Design review of a minibinder against an archaeal AsnC/Lrp protein

The target was the transcription regulator AsnC/Lrp ligand binding domain-containing protein from Candidatus Bathyarchaeota archaeon.

Target sequence: MASAFVVIKVENREVEKVYADLVALSEVTEAHVIDGIYEVFLLVSTETMSAIEELVQKQIEQIEGVISTLTLIILDPDSKSTSEEIPLATAI

Starting binder sequence: RISIEELYDIMVRHLRKKFGKFAESVARVLFEKFREFMKMEPTEPQEYEYTFLLDGGELLILVKVIILRPGTIVIIVRVRIRRRRHQ

Predicted starting complex, target first:
Amino acid sequence: MASAFVVIKVENREVEKVYADLVALSEVTEAHVIDGIYEVFLLVSTETMSAIEELVQKQIEQIEGVISTLTLIILDPDSKSTSEEIPLATAI
Amino acid sequence: RISIEELYDIMVRHLRKKFGKFAESVARVLFEKFREFMKMEPTEPQEYEYTFLLDGGELLILVKVIILRPGTIVIIVRVRIRRRRHQ
């Protein structure tokens, strides 16, 4: 199991729509509107870390009104999980 | 609607399921980084290492900040707990 905390910047006046779209996602276990430059906080749970990444890229970022995301992925304790499944956008 | 400070309590509750008695130590580090980055988004990759000597063992927290693309920031956190072999 992999879990993450996600905060999302939302276009002006779109927070309620974006929130509604986000709570419809089955991987989202909690969602809250927050005060700040990031306006929505999510708790996400999936089977793998790569599934979190796919959720963010292919679903969350595709929601109309989402400007940016910050995802904090927490690996299991005592796990030897590596980060080789993370897409590497940069070589150097 | 909740405040950013209320997120700490949510994080502790979730982290307690994963880390038990070490949850507050983990939450404190992650919340401070989370709050810092929510104020000023990181623009470059970063890495941090934290070590705590706690009752029952040693707690190591590794934090890696990755910018996958403009507007997409990923923070990978690995927590390692070394328990004492002696009672």
């Amino acid at each position: 199991m992999a879990s993450a905390f996600v905060v999302i910047k939302v276009e002006n006046r779109e927070v309620e729509k974006v929130y509604a779209d986000l709570v419809a996602l089955s991987e989202v276990t909690e969602a809250h509107v927050i005060d700040g430059i990031y306006e929505v906080f999510l708790l996400v749970s999936t089977e793998t870390m790569s599934a979190i990444e796919e959720l963010v890229q292919k679903q969350i970022e595709q929601i109309e009104g989402v400007i940016s995301t910050l995802t904090l992925i927490i690996l299991d304790p005592d796990s030897k999980s590596t980060s080789e499944e993370i897409p590497l956008a940069t070589a150097i | 609607r909740i405040s950013i400070e209320e997120l700490y309590d949510i994080m502790v509750r979730h982290l307690r399921k994963k880390f038990g008695k070490f949850a507050e130590s983990v939450a404190r580090v992650l919340f401070e980084k989370f709050r810092e980055f929510m104020k000023m988004e990181p623009t470059e990759p970063q890495e941090y290492e934290y070590t705590f000597l706690l009752d029952g063992g040693e707690l190591l927290i590794l934090v890696k900040v990755i910018i996958l693309r403009p507007g997409t920031i990923v923070i990978i956190v690995r927590v390692r707990i070394r328990r004492r072999r002696h009672q």

All structures and binding outcomes here were predicted by computer, not measured.

Design 1 made E6S and L30V in the starting binder. E6, in helix 1, had no stable contact with the target, while L30, in helix 2, rested on target L72 and I74. The pair was predicted to strengthen binding, and this design became the incumbent, the base for further mutations. S6 remained out of contact and V30 kept only target L72, but binder I4 and K18 gained hydrogen bonds to target D35 and I74, respectively. The smaller valine may have let the helices settle differently, though neither mutation was tested alone.

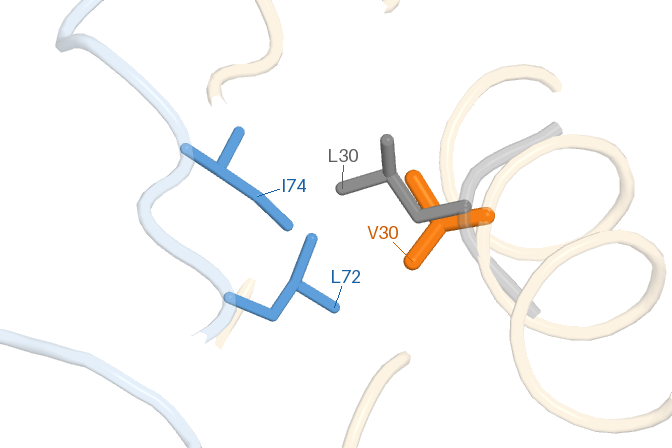
L30V is shown with the old side chain in gray, the new one in orange, and target L72 and I74 in blue. Here and below, any dashes link polar atoms that lie close in one sampled model; the description keeps to bonds found in a majority of the models.

Design 2 combined L7V, V30A and K39A. L7 lay against target I34 and F41, V30 touched target L72, and K39 grazed target I37. Affinity was expected to stay about the same, and the incumbent was kept. V7 held target F41 alone, A30 still reached target L72, and A39 made no lasting contact. These positions seemed to tolerate smaller side chains.

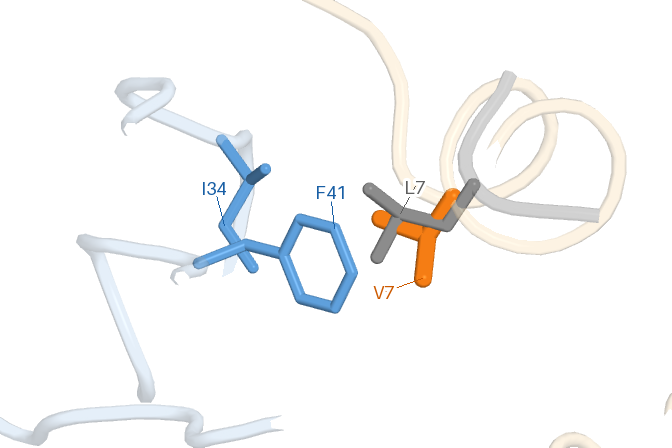
L7V is shown beside target I34 and F41.

Design 3 carried R1Y, F37V and P42Q. R1 touched target V33, and F37 and P42 both met target L70. The set was expected to hurt binding and was dropped. Y1 and V37 kept their partners, but Q42 lost its contact, and neighboring binder E41 lost its salt bridge to target K9 and hydrogen bond to target Y38. Removing the rigid proline may have loosened the loop that positioned E41.

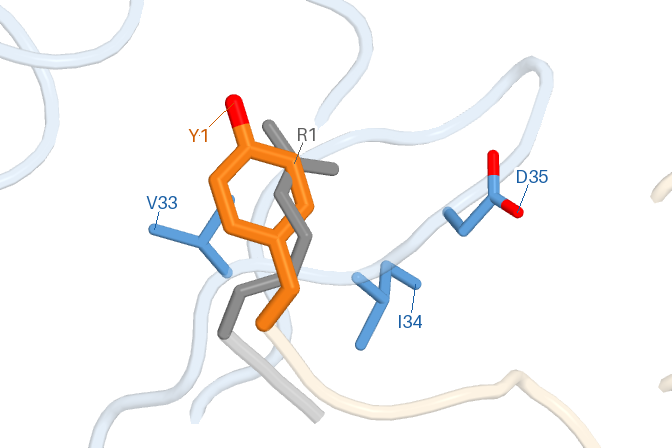
R1Y is shown near target V33, I34 and D35.

Design 4 paired L15F with R69L. L15 contacted target I74, while R69 lay against target Q57 and formed a salt bridge with target E61. Binding was predicted to weaken, so the incumbent stayed. F15 added contact with target F5, but L69 engaged nothing and binder E41 let go of target Y38. Leucine cannot pair with a carboxylate, so the lost salt bridge was one plausible cost.

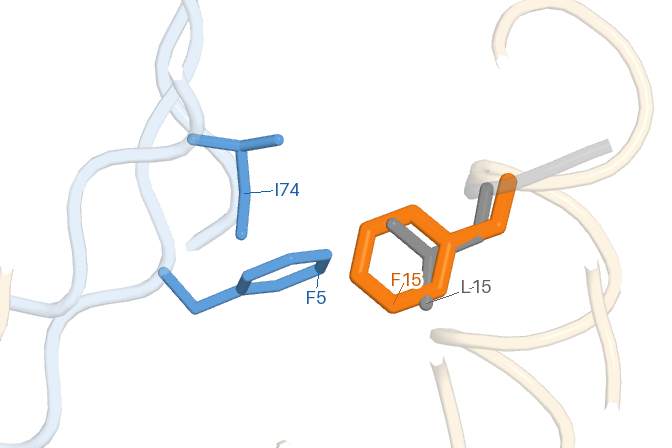
L15F is shown with target F5 and I74.

Design 5 introduced I4H, V30M and E41L. I4 touched target D35 and bonded to it through the binder's backbone, and V30 met target L72. E41 formed a salt bridge with target K9 and hydrogen bonds with target Y38 and S68. The combination was expected to reduce affinity sharply and was discarded. H4 bonded to the backbone of target D35 and M30 reached target L72 and I74, but L41 only brushed target Y38. Losing the glutamate's polar network probably contributed, and thinner packing by binder L7 and I10 may have added to the damage.

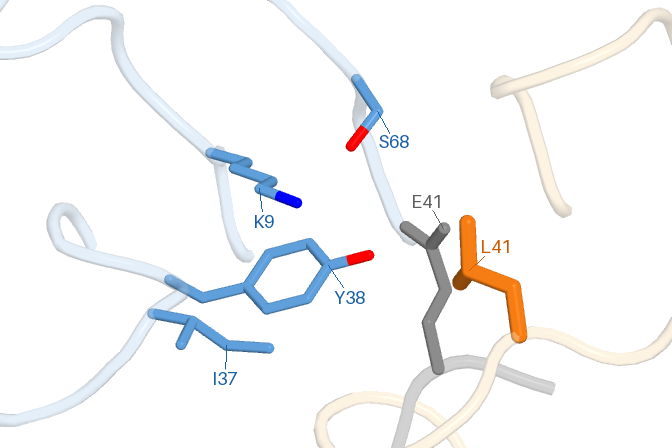
E41L is shown among target K9, I37, Y38 and S68.

Design 6 made I4V, V63I and R69K. I4 sat against target D35, V63 had no stable target contact, and R69 engaged target Q57 and E61. These mutations were expected to enhance affinity, and all three joined E6S and L30V in the new incumbent. V4 kept the backbone hydrogen bond and now touched target I34, while binder I2 regained a backbone bond to target D35. K69 preserved the salt bridge to target E61, and I63 remained out of contact. A closer fit of the binder's N-terminus was a plausible cause, although no mutation was isolated.

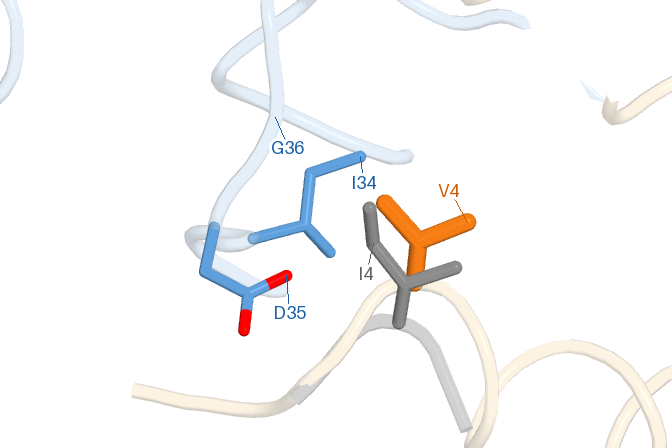
I4V is shown next to target I34, D35 and G36.

Design 7 brought in I2V and M11D. I2 nestled against target H32 and I34 and made backbone hydrogen bonds with target V33 and D35, while M11 covered target F5. Binding was predicted to weaken greatly, and neither mutation was kept. V2 lost target I34 and D35, and binder V4, I10 and R13 also lost contacts. D11 still lay against target F5. Burying a carboxylate against an aromatic ring is usually costly, and may have compounded the looser N-terminus.

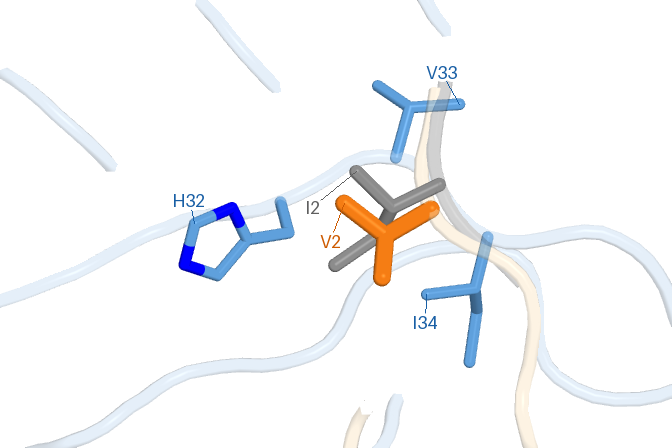
I2V is shown alongside target H32, V33 and I34.

Design 8 tested F37Y, E41L and V77L. F37 skimmed target Y38 and L70, and E41 bonded to target K9 and Y38. V77, in strand 3, touched target I74 and paired with the backbone of target I73 and L75. The trio was expected to hurt binding and was set aside. The binder shifted on the target, with Y37 meeting target L70 and L77 adding target L72, while L41 lost the polar bonds. The added packing apparently could not make up for that loss or the shift.

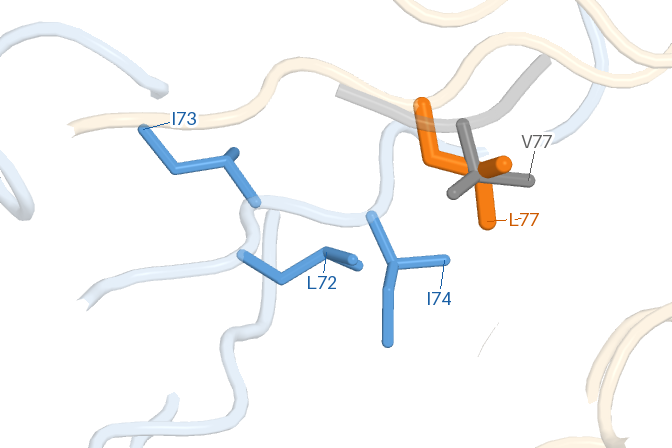
V77L is shown with target L72, I73 and I74.

Design 9 consisted of K18A and E47Y. K18 formed a salt bridge with target D76 and touched target P77, whereas E47 had no regular partner on the target. Predicted binding was essentially unchanged, leaving the incumbent in place. A18 retained target P77 and Y47 made no contact. The salt bridge therefore seemed dispensable, as solvent-exposed ion pairs often are.

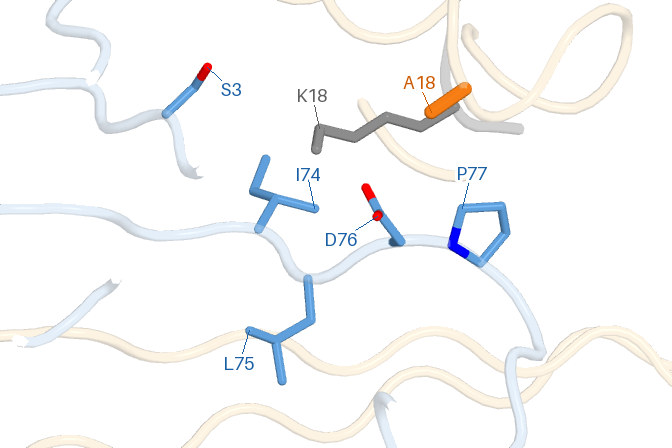
K18A is shown near target I74, D76 and P77.

Design 10 made R1I and L68Q. R1 contacted target V33, and L68 lightly touched target E53 and Q57. The pair was expected neither to help nor to hurt, and was not adopted. I1 spread across target V33, I34 and D35, and Q68 formed hydrogen bonds with target E53 and Q57. The extra contacts did not explain the flat result, though exposed hydrogen bonds often merely replace bonds to water.

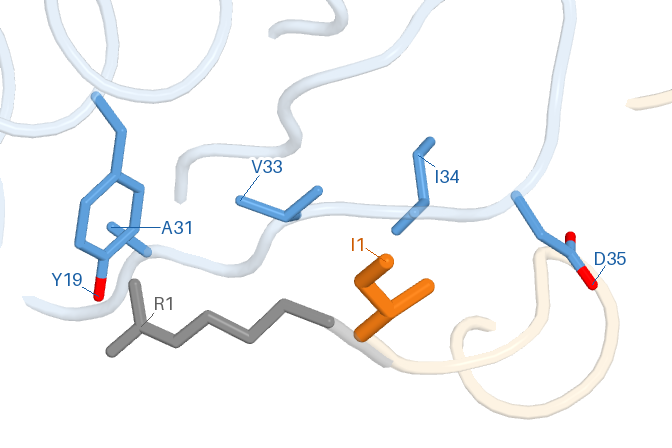
R1I is shown beside target V33, I34 and D35.

Design 11 combined L7P, F37W and R78A. L7 sat on target I34 and F41, F37 grazed target Y38 and L70, and R78 leaned on target L75. The mutations were expected to reduce affinity and were rejected. P7 kept only target F41, W37 and A78 made only glancing contacts, and binder I2 lost its hold on target H32, V33 and I34. Since valine had been tolerated at position 7, proline may have distorted helix 1 and displaced the segment before it.

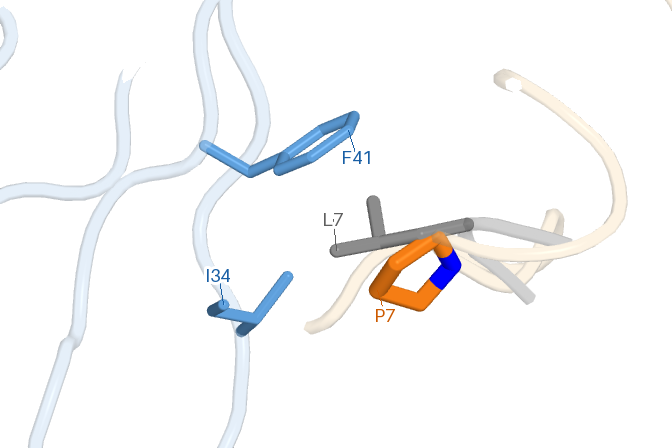
L7P is shown with target I34 and F41.

Design 12 carried R1E, F34W and E47N. R1 touched target V33, F34 lay on a hydrophobic patch of target F5, V7, L70 and L72, and E47 was out of contact. No appreciable change in affinity was predicted, and the incumbent stood. W34 kept that patch and added target F41, E1 added target I34 and D35, and N47 touched nothing. The patch appeared to have room for a larger ring without rewarding it.

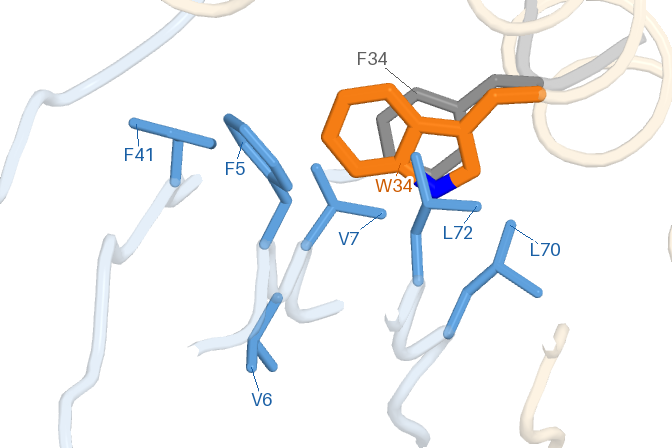
F34W is shown among target F5, V7, F41, L70 and L72.

Design 13 introduced H14V, L60V and L68I. H14 made a hydrogen bond to target S3 and touched target F5, L60 had no stable target contact, and L68 brushed target E53 and Q57. Binding was expected to hold level, so nothing was carried forward. V14 contacted target F5 and L43, while V60 and I68 made little or no contact. Nonpolar packing may have substituted for the hydrogen bond.

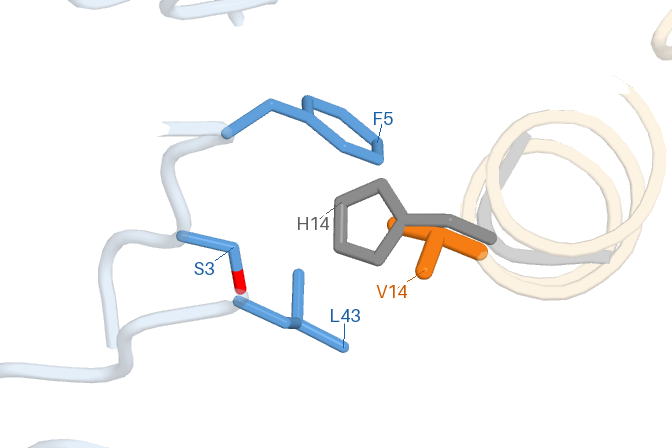
H14V is shown near target S3, F5 and L43.

Design 14 tested R13H, K18Q and I76F. R13 and K18 formed salt bridges with target E30 and D76, respectively, and I76 fitted against target I73 and L75. Together the mutations were predicted to weaken binding, and they were dropped. Both salt bridges disappeared, and F76 retained only target I73. Because losing the lysine had been tolerated in design 9, the lost bridge at position 13 or the ring at position 76 seemed the likelier cause.

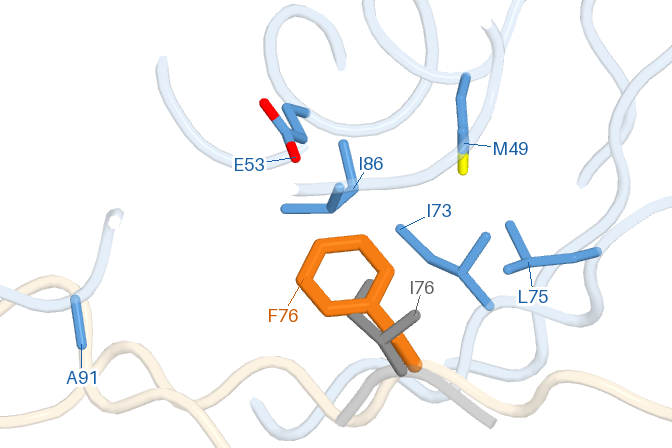
I76F is shown with target M49, E53, I73 and L75.

Design 15 paired L7I with H14R. L7 contacted target I34 and F41, and H14 engaged target S3 and F5. Predicted affinity was about that of the incumbent, which was retained. I7 kept only target F41, while R14 lay along target F5 and L43 without the bond to target S3. As with valine, this suggested that position 14 did not depend on that hydrogen bond.

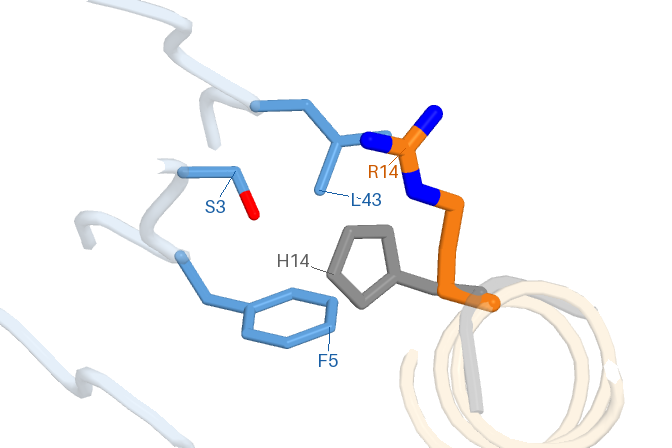
H14R is shown beside target S3, F5 and L43.

Design 16 made G71R and I76E. G71 shared a backbone hydrogen bond with target T69, and I76 rested on target I73 and L75. The pair was expected to hurt binding severely and was discarded. R71 kept its bond and added contacts with target I67 and S68, but binder K69 lost its salt bridge. E76 gave up the hydrophobic packing and sat close to target E53. Lost packing and repulsion between like charges offered a likely explanation, though replacing the flexible glycine could also have strained its loop.

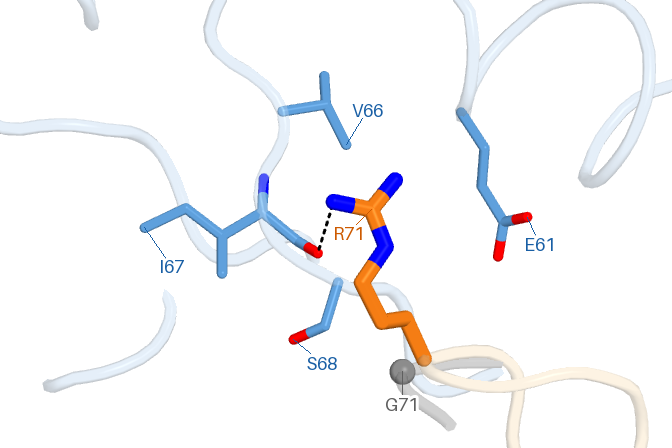
G71R is shown near target E61, V66, I67 and S68.

Design 17 combined V4I, K18H and I73L. V4 engaged target I34 and D35, and K18 met target D76 and P77. Binder I73 touched target L70 and paired with the backbone of target T69 and T71. The set was expected to reduce affinity and was not kept. L73 preserved those contacts and H18 made a hydrogen bond to target D76, but I4 merely grazed target D35. Read with design 6, this suggested a preference for valine at position 4.

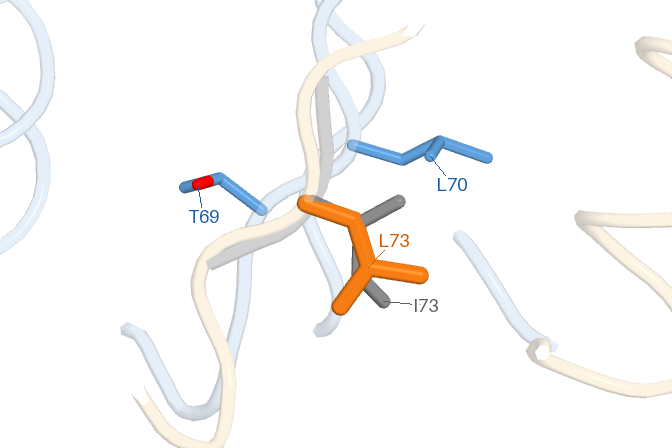
I73L is shown alongside target T69 and L70.

Design 18 brought in I10Y, F19I and R82Q. I10 touched target F41, F19 covered target I74 and P77, and R82 had no lasting contact. Weaker binding was predicted, and the incumbent remained. Y10 added a hydrogen bond to target H32 and Q82 brushed target E85, but I19 lost target I74 and binder F34 lost target F5. The smaller side chain at 19 or crowding from the tyrosine may have outweighed the new bond.

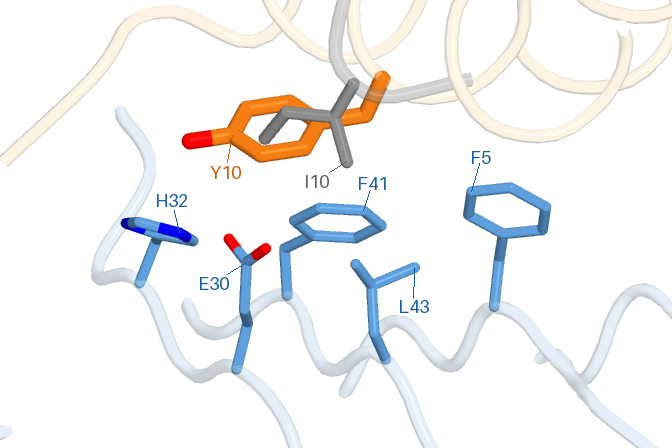
I10Y is shown among target F5, E30, H32, F41 and L43.

Design 19 carried E41L and I76L. E41 bonded to target K9 and Y38, and I76 lay against target I73 and L75. The mutations were predicted to weaken binding and were set aside. L76 kept both partners, whereas L41 exchanged its polar bonds for contact with target L70. With so conservative a change at 76, the lost glutamate was the more probable cause.

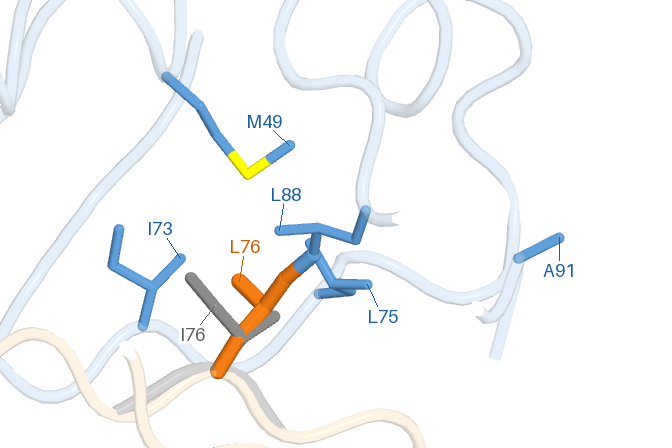
I76L is shown with target M49, I73 and L75.

The best design overall was design 6, which carried I4V, E6S, L30V, V63I and R69K. It was predicted to bind far more strongly than the starting binder, and its interface was modelled with confidence.

Final binder sequence: RISVESLYDIMVRHLRKKFGKFAESVARVVFEKFREFMKMEPTEPQEYEYTFLLDGGELLILIKVIILKPGTIVIIVRVRIRRRRHQ

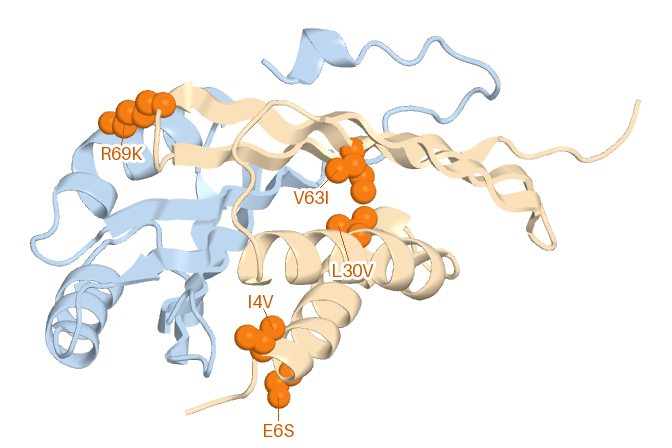
The final complex is shown with the target in pale blue, the binder in pale orange, and the side chains that differ from the start as orange spheres.

The predictions favored a binder that paired with the target's backbone in two places and covered the hydrophobic surface between them. Binder G71, I73, I75 and V77 bonded along target T69 to L75, and binder I2 bonded to target V33 and D35, with valine the apparent preference nearby at position 4. Nonpolar binder residues L7, I10, M11, L15, F19, V30, F34 and M38 covered the surface around target F5, V7, F41, L70, L72 and I74. Binder position 76 appeared to suit an aliphatic side chain facing target I73 and L75. Among polar contacts, the best supported was binder E41 with target K9 and Y38, since every design with leucine there was predicted to bind more weakly. Positive charges at binder positions 13 and 69, opposite target E30 and E61, also looked worth keeping.

Binder positions 1, 14, 18, 47 and 68 accepted substitutions with little predicted effect, as did valine or isoleucine at 7 and tryptophan at 34. The predictions disfavored designs with an acid at 11 or 76, proline at 7, a smaller side chain at 2 or 19, or the loss of P42. Because mutations always came in groups, each of these preferences remained an inference. Across the series, additional contacts often brought no predicted gain, while the favored designs made modest substitutions that left the strand pairing and the charged pairs intact.